A nanobody interface with a bacterial HD domain-containing protein

The starting design was a nanobody (VHH) modelled against an HD domain-containing protein from bacteria. All structures and binding effects described here came from calculation rather than experiment.

Target sequence: MERVQRILNHPQFKKYMELNSQAEKDREFCRHDIQHSLDVARVAYIIALENKYDLDKEIIYITALLHDIAKWKQYSQKVDHAAEGSVLASEILVDLNLNKGDTEMILDAIAKHRKKEGHSTSLSKVLYAGDKSCRQCVSCTMIEECNWFINGSTPVLNY

Starting nanobody: QVKLEESGGGLVQAGRSLRLSCAASEHIDDLYMMGWFRQAPGKERESVAVIFVYNDSTSYADSVKGRFTISRDNAKKTLYLQMNSLKPEDTAVYYCAAIDDDDRDYTSWGQGTQVTVSS

Folding the sequences together gives this model.
């Protein structure tokens, strides 16, 4: 996956991920770091394979790596990091020699990754599902404080 | 931050029904979860019913399961709690709450609406 490696080395990607890290330096709950993005990519790819979607592995990984690059802006400027993330991702995608259709599909998936509905492509569906399913909640030390586990619910491992 | 306002509370006879509404200031389909909580006098606030916006699954406290139904209307930006077969034990202030998709530690709360169930 050559384009994935180009993202990992991309100066703007590194900058935005560092900005996320600084915005979350004191965060005790799940963070929006490179490990999260890779977990999303892996789970989204598994879901794509299970559903027999005709999706390129590299496209899924590109989308997952870029989906949270604007999280630092959400903390500082009260903007939706999905919509802003699509804007910032377009700056990086121009350097990857992707065709227009793949670029539009990636940007659409990033812009919609927080929305339950409106997923018109298989890429946006698997990114959303991967993002919701990838956390290692079964081993999380913050479960008792986590608002996701209300009414005595406990984490379930699905991927 | 989403702002929440509850309505529909009041005095009701045991065995009857009420429907609570929670109006949101913003679209609710971008949230992770919405829910109803309640606090009786001298007790801690407890979760009553939650809906996970991303898949519409629901969860209920055992004390209300089978009697209460949570639902939402995205077009009206409104969360509902249908409370059937009310008991005096259901007497409490009922709060609407919302959790952002990415925020495991933040909850937006309404001001509450009183429900009183007489025997």
């Amino acid at each position: 996956m050559e384009r994935v490696q180009r993202i990992l080395n991309h100066p703007q990607f590194k900058k935005y991920m560092e900005l996320n890290s600084q915005a979350e330096k004191d965060r005790e709950f799940c963070r929006h770091d490179i490990q999260h993005s890779l977990d999303v990519a892996r789970v989204a790819y598994i879901i794509a394979l299970e559903n027999k979607y005709d999706l390129d592995k590299e496209i899924i990984y590109i989308t997952a790596l870029l989906h949270d690059i604007a999280k630092w802006k959400q903390y500082s400027q009260k903007v939706d990091h999905a919509a802003e993330g699509s804007v910032l991702a377009s700056e990086i995608l121009v350097d990857l020699n992707l065709n227009k259709g793949d670029t539009e599909m990636i940007l659409d998936a990033i812009a919609k990754h927080r929305k339950k509905e409106g997923h018109s492509t298989s890429l946006s569906k698997v990114l959303y599902a991967g993002d919701k399913s990838c956390r290692q909640c079964v081993s999380c030390t913050m479960i008792e404080e986590c608002n996701w586990f209300i009414n005595g619910s406990t984490p379930v491992l699905n991927y | 931050q989403v702002k929440l306002e509850e309505s529909g509370g009041g005095l009701v006879q045991a065995g009857r029904s009420l429907r609570l509404s929670c109006a949101a200031s913003e679209h609710i389909d971008d949230l992770y979860m919405m829910g109803w909580f309640r606090q009786a006098p001298g007790k801690e606030r407890e979760s009553v019913a939650v809906i996970f916006v991303y898949n519409d699954s629901t969860s209920y406290a055992d004390s209300v399961k089978g009697r209460f139904t949570i639902s939402r209307d995205n077009a009206k930006k409104t969360l509902y709690l249908q409370m059937n077969s009310l008991k005096p034990e259901d007497t409490a202030v009922y709060y609407c709450a919302a959790i952002d998709d990415d925020d495991r530690d933040y909850t937006s709360w309404g001001q509450g609406t009183q429900v009183t169930v007489s025997s």

Residues are numbered sequentially along each chain, not by an antibody scheme. The nanobody's CDR3 lay across several target loops and the neighbouring helices. Its Asp100, Asp101 and Asp102 formed salt bridges with a basic patch comprising the target's Arg114, Lys132 and Lys71, while its Arg104 rested against the target's Phe29, Cys30, Cys146 and Trp148. From CDR2, Tyr54 met the target's Tyr128 and Lys132, and Asp56 paired with the target's Lys116. From CDR1, Asp30 and Tyr32 touched the target's Lys115 and Trp148, respectively.

1. Swapping Met33 to Arg in CDR1 lowered computed binding. The methionine had only grazed the target's Asn147, yet the variant could not be placed reliably on the target. So little contact does not explain the loss, although a long, charged side chain may have fitted poorly beside the interface.

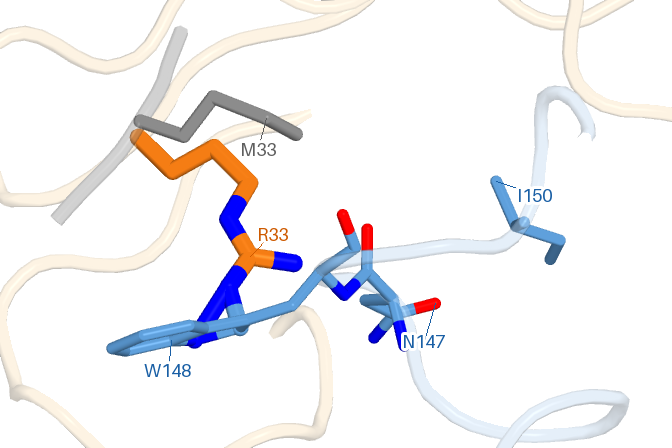
Met33 to Arg near the target's Asn147, Trp148 and Ile150, with the old side chain in gray, the new one in orange and target residues in blue. Throughout, dashed lines are the polar contacts of just the one model drawn; the discussion ignores those that don't recur across predictions.

2. With Arg104 to Glu in CDR3, computed binding went down and the pose became uncertain. Besides its side-chain packing, the arginine had hydrogen-bonded through its backbone to the target's Asn147. It also sat near the target's Arg135, which might have suited an acid, but any electrostatic benefit apparently failed to compensate for the lost packing.

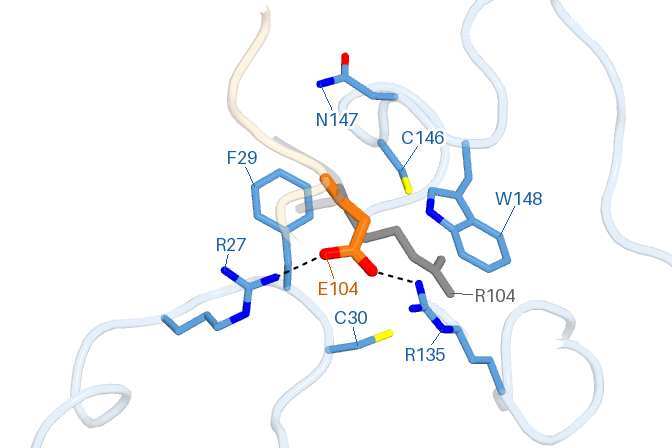
Arg104 to Glu among the target's Phe29, Arg135, Cys146 and Trp148.

3. Asp102 to Asn, also in CDR3, reduced computed binding and left no dependable pose. The aspartate had formed a salt bridge with the target's Lys71, hydrogen-bonded to its His81 and lain against its His32. Asparagine is similar in shape but neutral, so the charge probably mattered, despite the target's acidic Asp131 nearby.

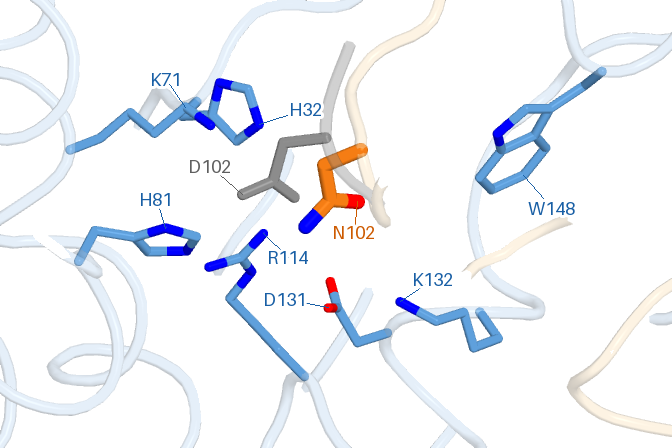
Asp102 to Asn with the target's His32, Lys71, His81 and Asp131.

4. The CDR2 swap Tyr54 to Lys sent computed binding down. The ring had rested on the target's helical residues Tyr128 and Lys132. The variant's placement was unresolved, but lysine would plausibly have given up that broad contact while bringing a positive charge to an already basic surface.

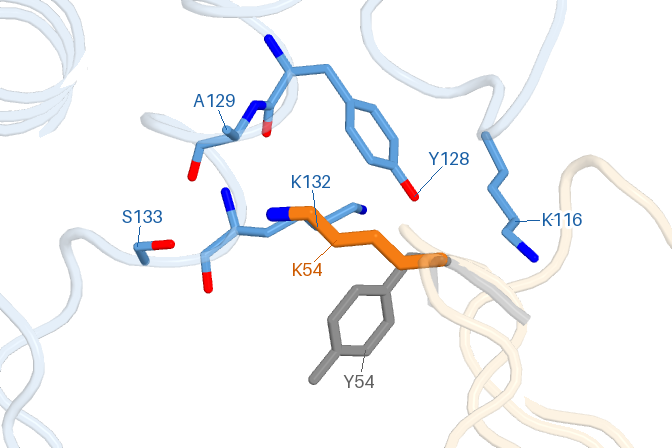
Tyr54 to Lys, laid onto the earlier design's pose, near the target's Lys116, Tyr128 and Lys132.

5. Changing Asp100 to Leu in CDR3 also lowered computed binding, with no trustworthy pose emerging. Leucine could not reproduce the aspartate's salt bridge to the target's Arg114, which suggested that this spot needed a charged partner more than a hydrophobic one.

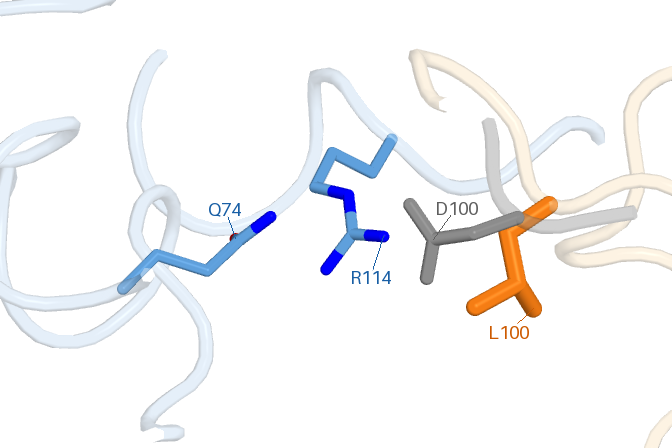
Asp100 to Leu beside the target's Gln74 and Arg114.

6. For Arg104 to Trp, computed binding fell and the nanobody's position was again in doubt. An indole might have seemed a good match for the target's Phe29 and Trp148, but the wide, rigid ring was probably unable to follow the path of the slender arginine between them.

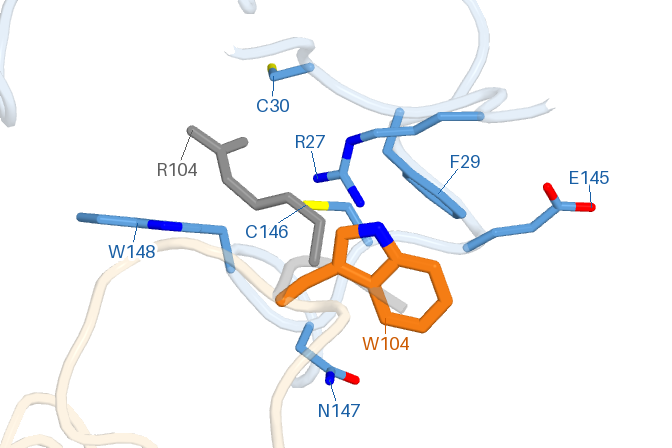
Arg104 to Trp among the target's Phe29, Cys30, Cys146 and Trp148.

7. Thr107 to Pro in CDR3 raised computed binding, making this variant the best design so far. Threonine had made no lasting target contact, whereas proline settled against the target's Asn147 and Ile150. The pose shifted, and the nanobody's Asp102 gained a salt bridge to the target's Lys132, while Asp103 hydrogen-bonded to the target's His32 and Asn147. The nanobody's Tyr32 and Ser47 lost their contacts with the target's Trp148 and Asn151. Proline may have helped both by adding nonpolar contact and by stiffening the loop.

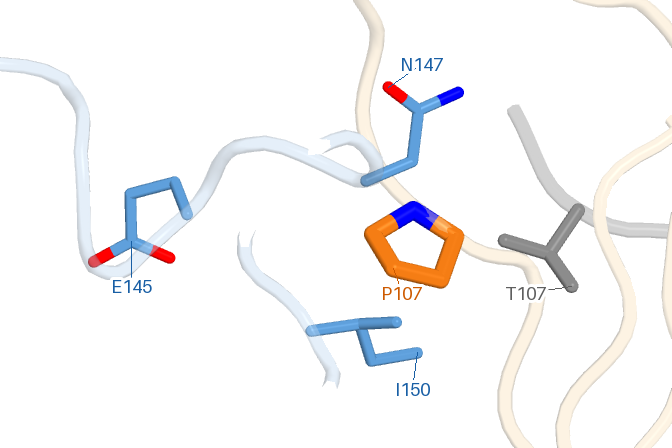
Thr107 to Pro near the target's Glu145, Asn147 and Ile150.

8. Added to that design, Asp105 to Arg in CDR3 brought computed binding up again and was kept. The aspartate had used only its backbone, bonding to the target's Asn147. Arginine instead formed salt bridges with the target's Glu28 and Glu145 and lay against its Phe29, so the charge reversal appeared to suit an acidic part of the site. As the pose moved, the nanobody's Asp29 gained a backbone bond to the target's Lys116 and Tyr32 returned to the target's Trp148, though Asp102 lost its bridges to the target's Arg114 and Lys132.

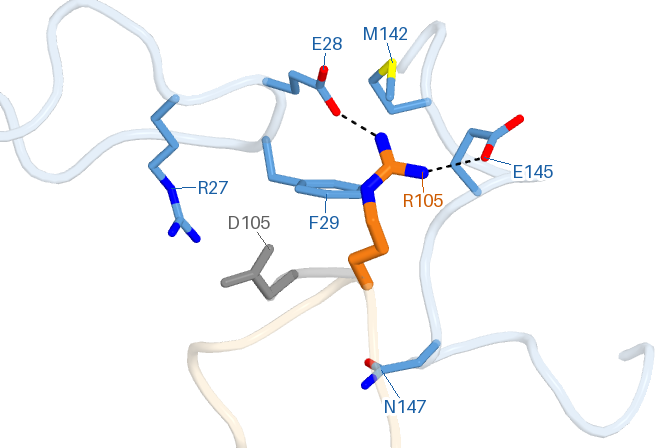
Asp105 to Arg with the target's Glu28, Phe29 and Glu145.

9. Tyr32 to Phe in CDR1 left computed binding essentially level, and tyrosine was retained. Either ring rested on the target's Trp148, suggesting that the hydroxyl contributed little. Elsewhere, the nanobody's Asp102 exchanged a hydrogen bond to the target's His32 for a salt bridge to its Arg114.

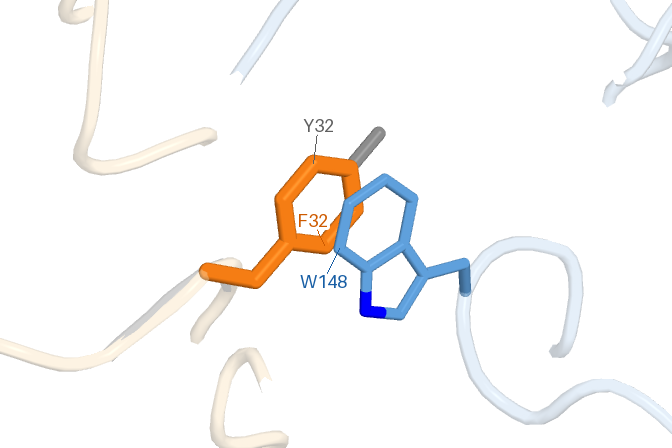
Tyr32 to Phe beside the target's Trp148.

10. After Asp30 to Leu in CDR1, computed binding declined. Leucine pressed against the target's Arg114 and Lys115, which the aspartate had merely brushed in the best design so far, but the nanobody's Ile99 lost contact with the target's Trp148. The extra packing may have been a poor trade for a negative charge beside these basic residues.

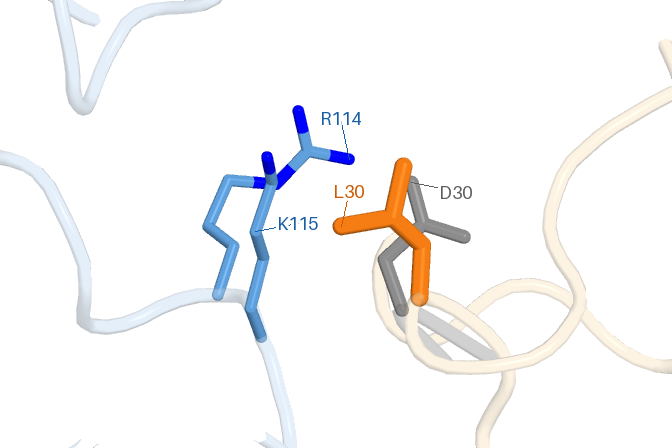
Asp30 to Leu beside the target's Arg114 and Lys115.

11. Tyr32 to Val took computed binding down. Valine still touched the target's Trp148, but the nanobody's Asp100 lost its backbone bond to that residue, and the salt bridge to the target's Arg114 passed from Asp101 to Asp102. Since phenylalanine had been tolerated, an aromatic ring here probably helped to hold the neighbouring CDR3 contacts in place.

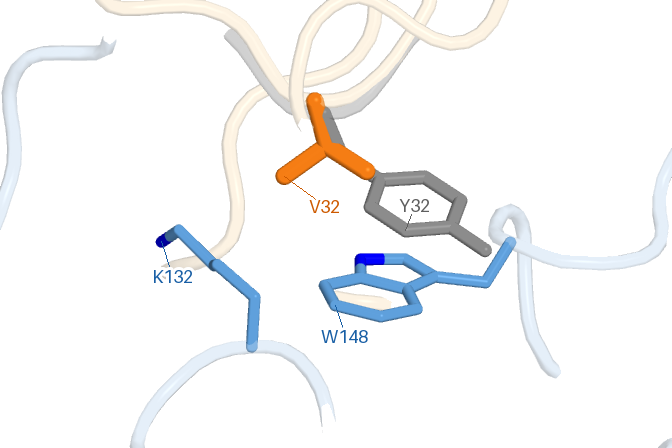
Tyr32 to Val near the target's Lys132 and Trp148.

12. Ser57 to Arg in CDR2 made no appreciable difference to computed binding and was not carried forward. Neither side chain engaged the target consistently, so the added charge presumably had nothing to act on.

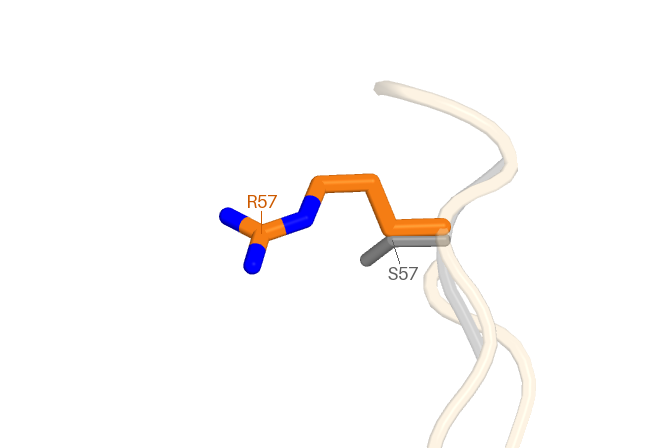
Ser57 to Arg, with no target residue close enough to be drawn.

13. With Arg104 to Ile, computed binding dropped sharply, and the model offered no credible pose. Arginine had been lying against the target's Phe29, Cys146 and Trp148, with its backbone paired to the target's Asn147. Short, branched isoleucine probably lacked the reach to cover that surface and may have disturbed the backbone pairing.

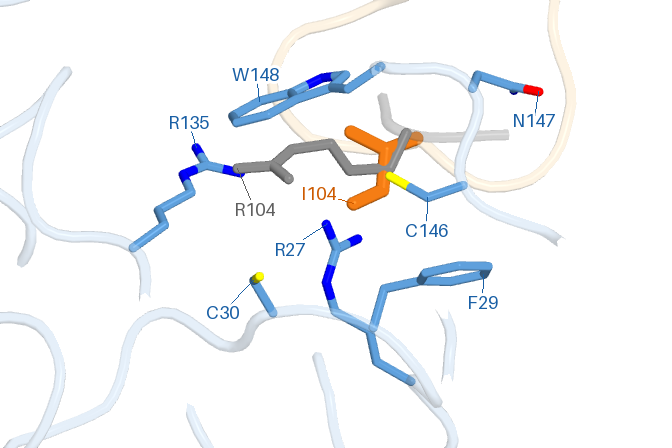
Arg104 to Ile among the target's Phe29, Cys146, Asn147 and Trp148.

14. Phe52 to Tyr in CDR2 increased computed binding and gave a new best design so far. Phenylalanine had scarcely reached the target's Asn151, whereas tyrosine hydrogen-bonded to it. With no other contact changes evident, the added hydroxyl was the likely source of the gain.

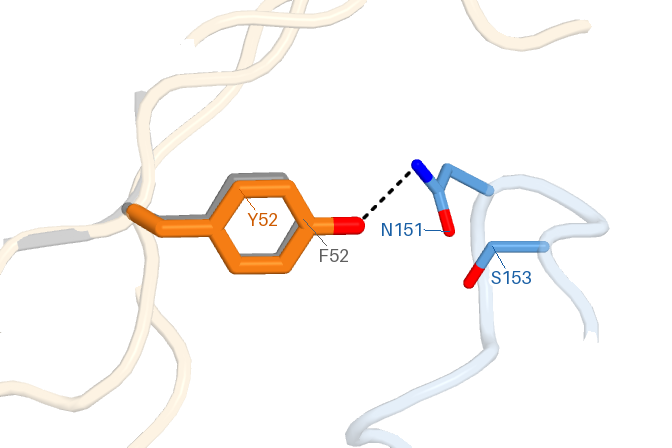
Phe52 to Tyr near the target's Asn151 and Ser153.

15. Tyr52 to Pro at the same position drove computed binding far down and left the docking uncertain. Proline could not supply the hydrogen bond to the target's Asn151. Phenylalanine had lacked that bond too, so the size of the loss more likely reflected the missing aromatic ring or a distorted CDR2 backbone.

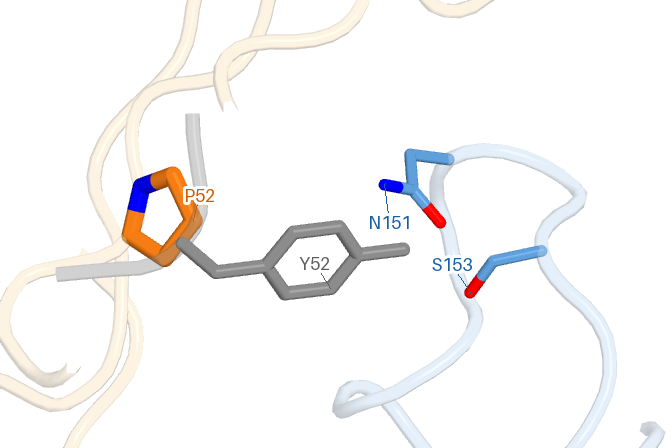
Tyr52 to Pro near the target's Asn151 and Ser153.

16. Arg104 to Lys lowered computed binding. Lysine preserved the packing on the target's Phe29, Cys146 and Trp148 and the backbone bond to its Asn147. However, the nanobody's Asp101 lost its salt bridge to the target's Arg114 and came close to the like-charged target Asp131. Length and positive charge thus seemed enough to keep the pose, while arginine's flat guanidinium group may have seated the loop better.

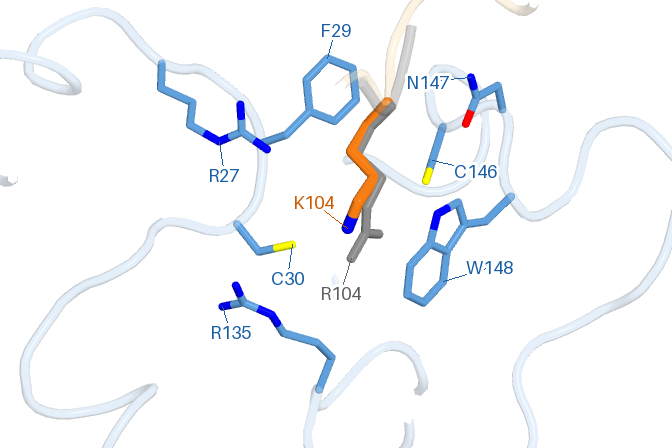
Arg104 to Lys among the target's Phe29, Cys146, Asn147 and Trp148.

17. Tyr106 to Leu in CDR3 caused a large fall in computed binding. Both residues made only marginal contact with the target's Asn147, so direct contact did not account for it. The adjacent Arg105 did lose its salt bridge to the target's Glu145, hinting that the tyrosine supported the shape of the loop.

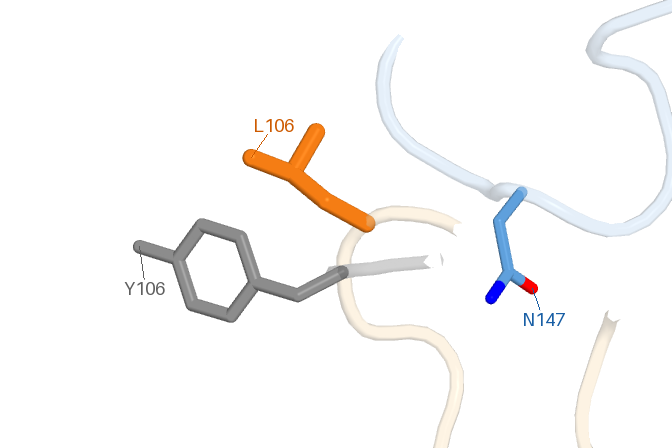
Tyr106 to Leu near the target's Asn147.

18. Arg104 to Ile, now tested with Tyr52 in place, again cut computed binding steeply and yielded no reliable pose. The CDR2 hydrogen bond apparently could not offset the loss of arginine's packing on the target's Phe29, Cys146 and Trp148.

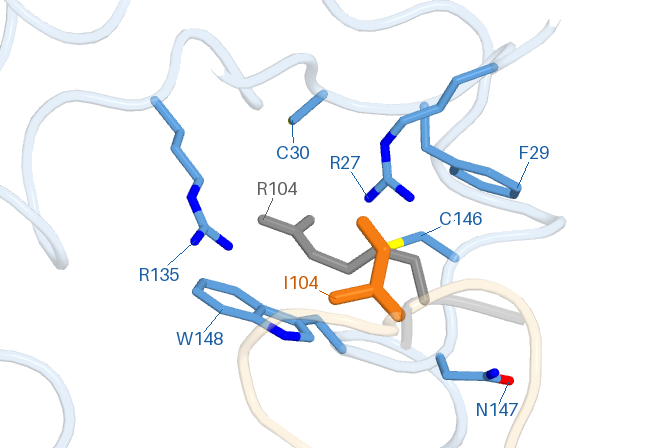
Arg104 to Ile in the Tyr52 design, among the target's Phe29, Cys146 and Trp148.

The best design overall was variant 14, which combined Thr107 to Pro, Asp105 to Arg and Phe52 to Tyr. Its computed binding was far above that of the starting design, and its interface was predicted with confidence.

Final nanobody: QVKLEESGGGLVQAGRSLRLSCAASEHIDDLYMMGWFRQAPGKERESVAVIYVYNDSTSYADSVKGRFTISRDNAKKTLYLQMNSLKPEDTAVYYCAAIDDDDRRYPSWGQGTQVTVSS

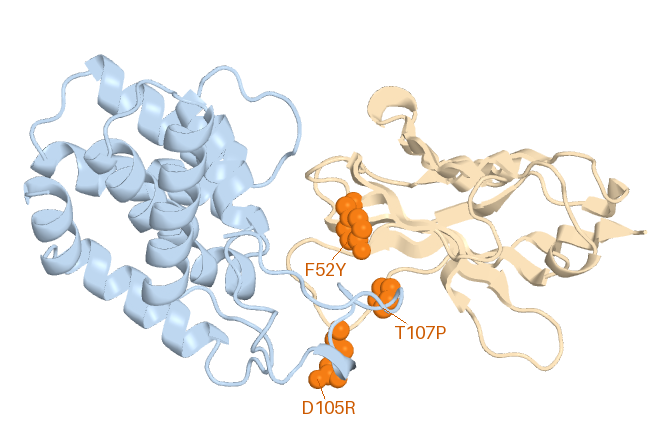
The whole final complex, with the target in pale blue, the nanobody in pale orange and the side chains that differ from the start as orange spheres.

Taken together, the predictions favored a CDR3 whose charges matched each part of the site. Aspartates at nanobody positions 100 to 102 suited the basic patch around the target's Arg114, Lys132 and Lys71, while arginine at 105 suited the target's Glu28 and Glu145. Between these regions, arginine at 104 lay on the target's Phe29, Cys146 and Trp148 and outperformed every replacement tried. Along the target loop from Asn147 to Asn151, the models favored proline at nanobody position 107, tyrosine at 52 and an aromatic ring at 32. Tyrosine was also preferred at 54, against the target's Tyr128 and Lys132, and at 106, probably as support for CDR3.

The predictions argued against neutralising the nanobody's Asp30, Asp100 or Asp102, introducing positive charge at 33 or 54, and replacing its aromatic residues at 32, 52 or 106 with smaller aliphatic ones. The modelled gains all arose where a side chain had offered the target little, and where its replacement matched the adjacent surface with nonpolar packing, an opposite charge or a hydrogen bond.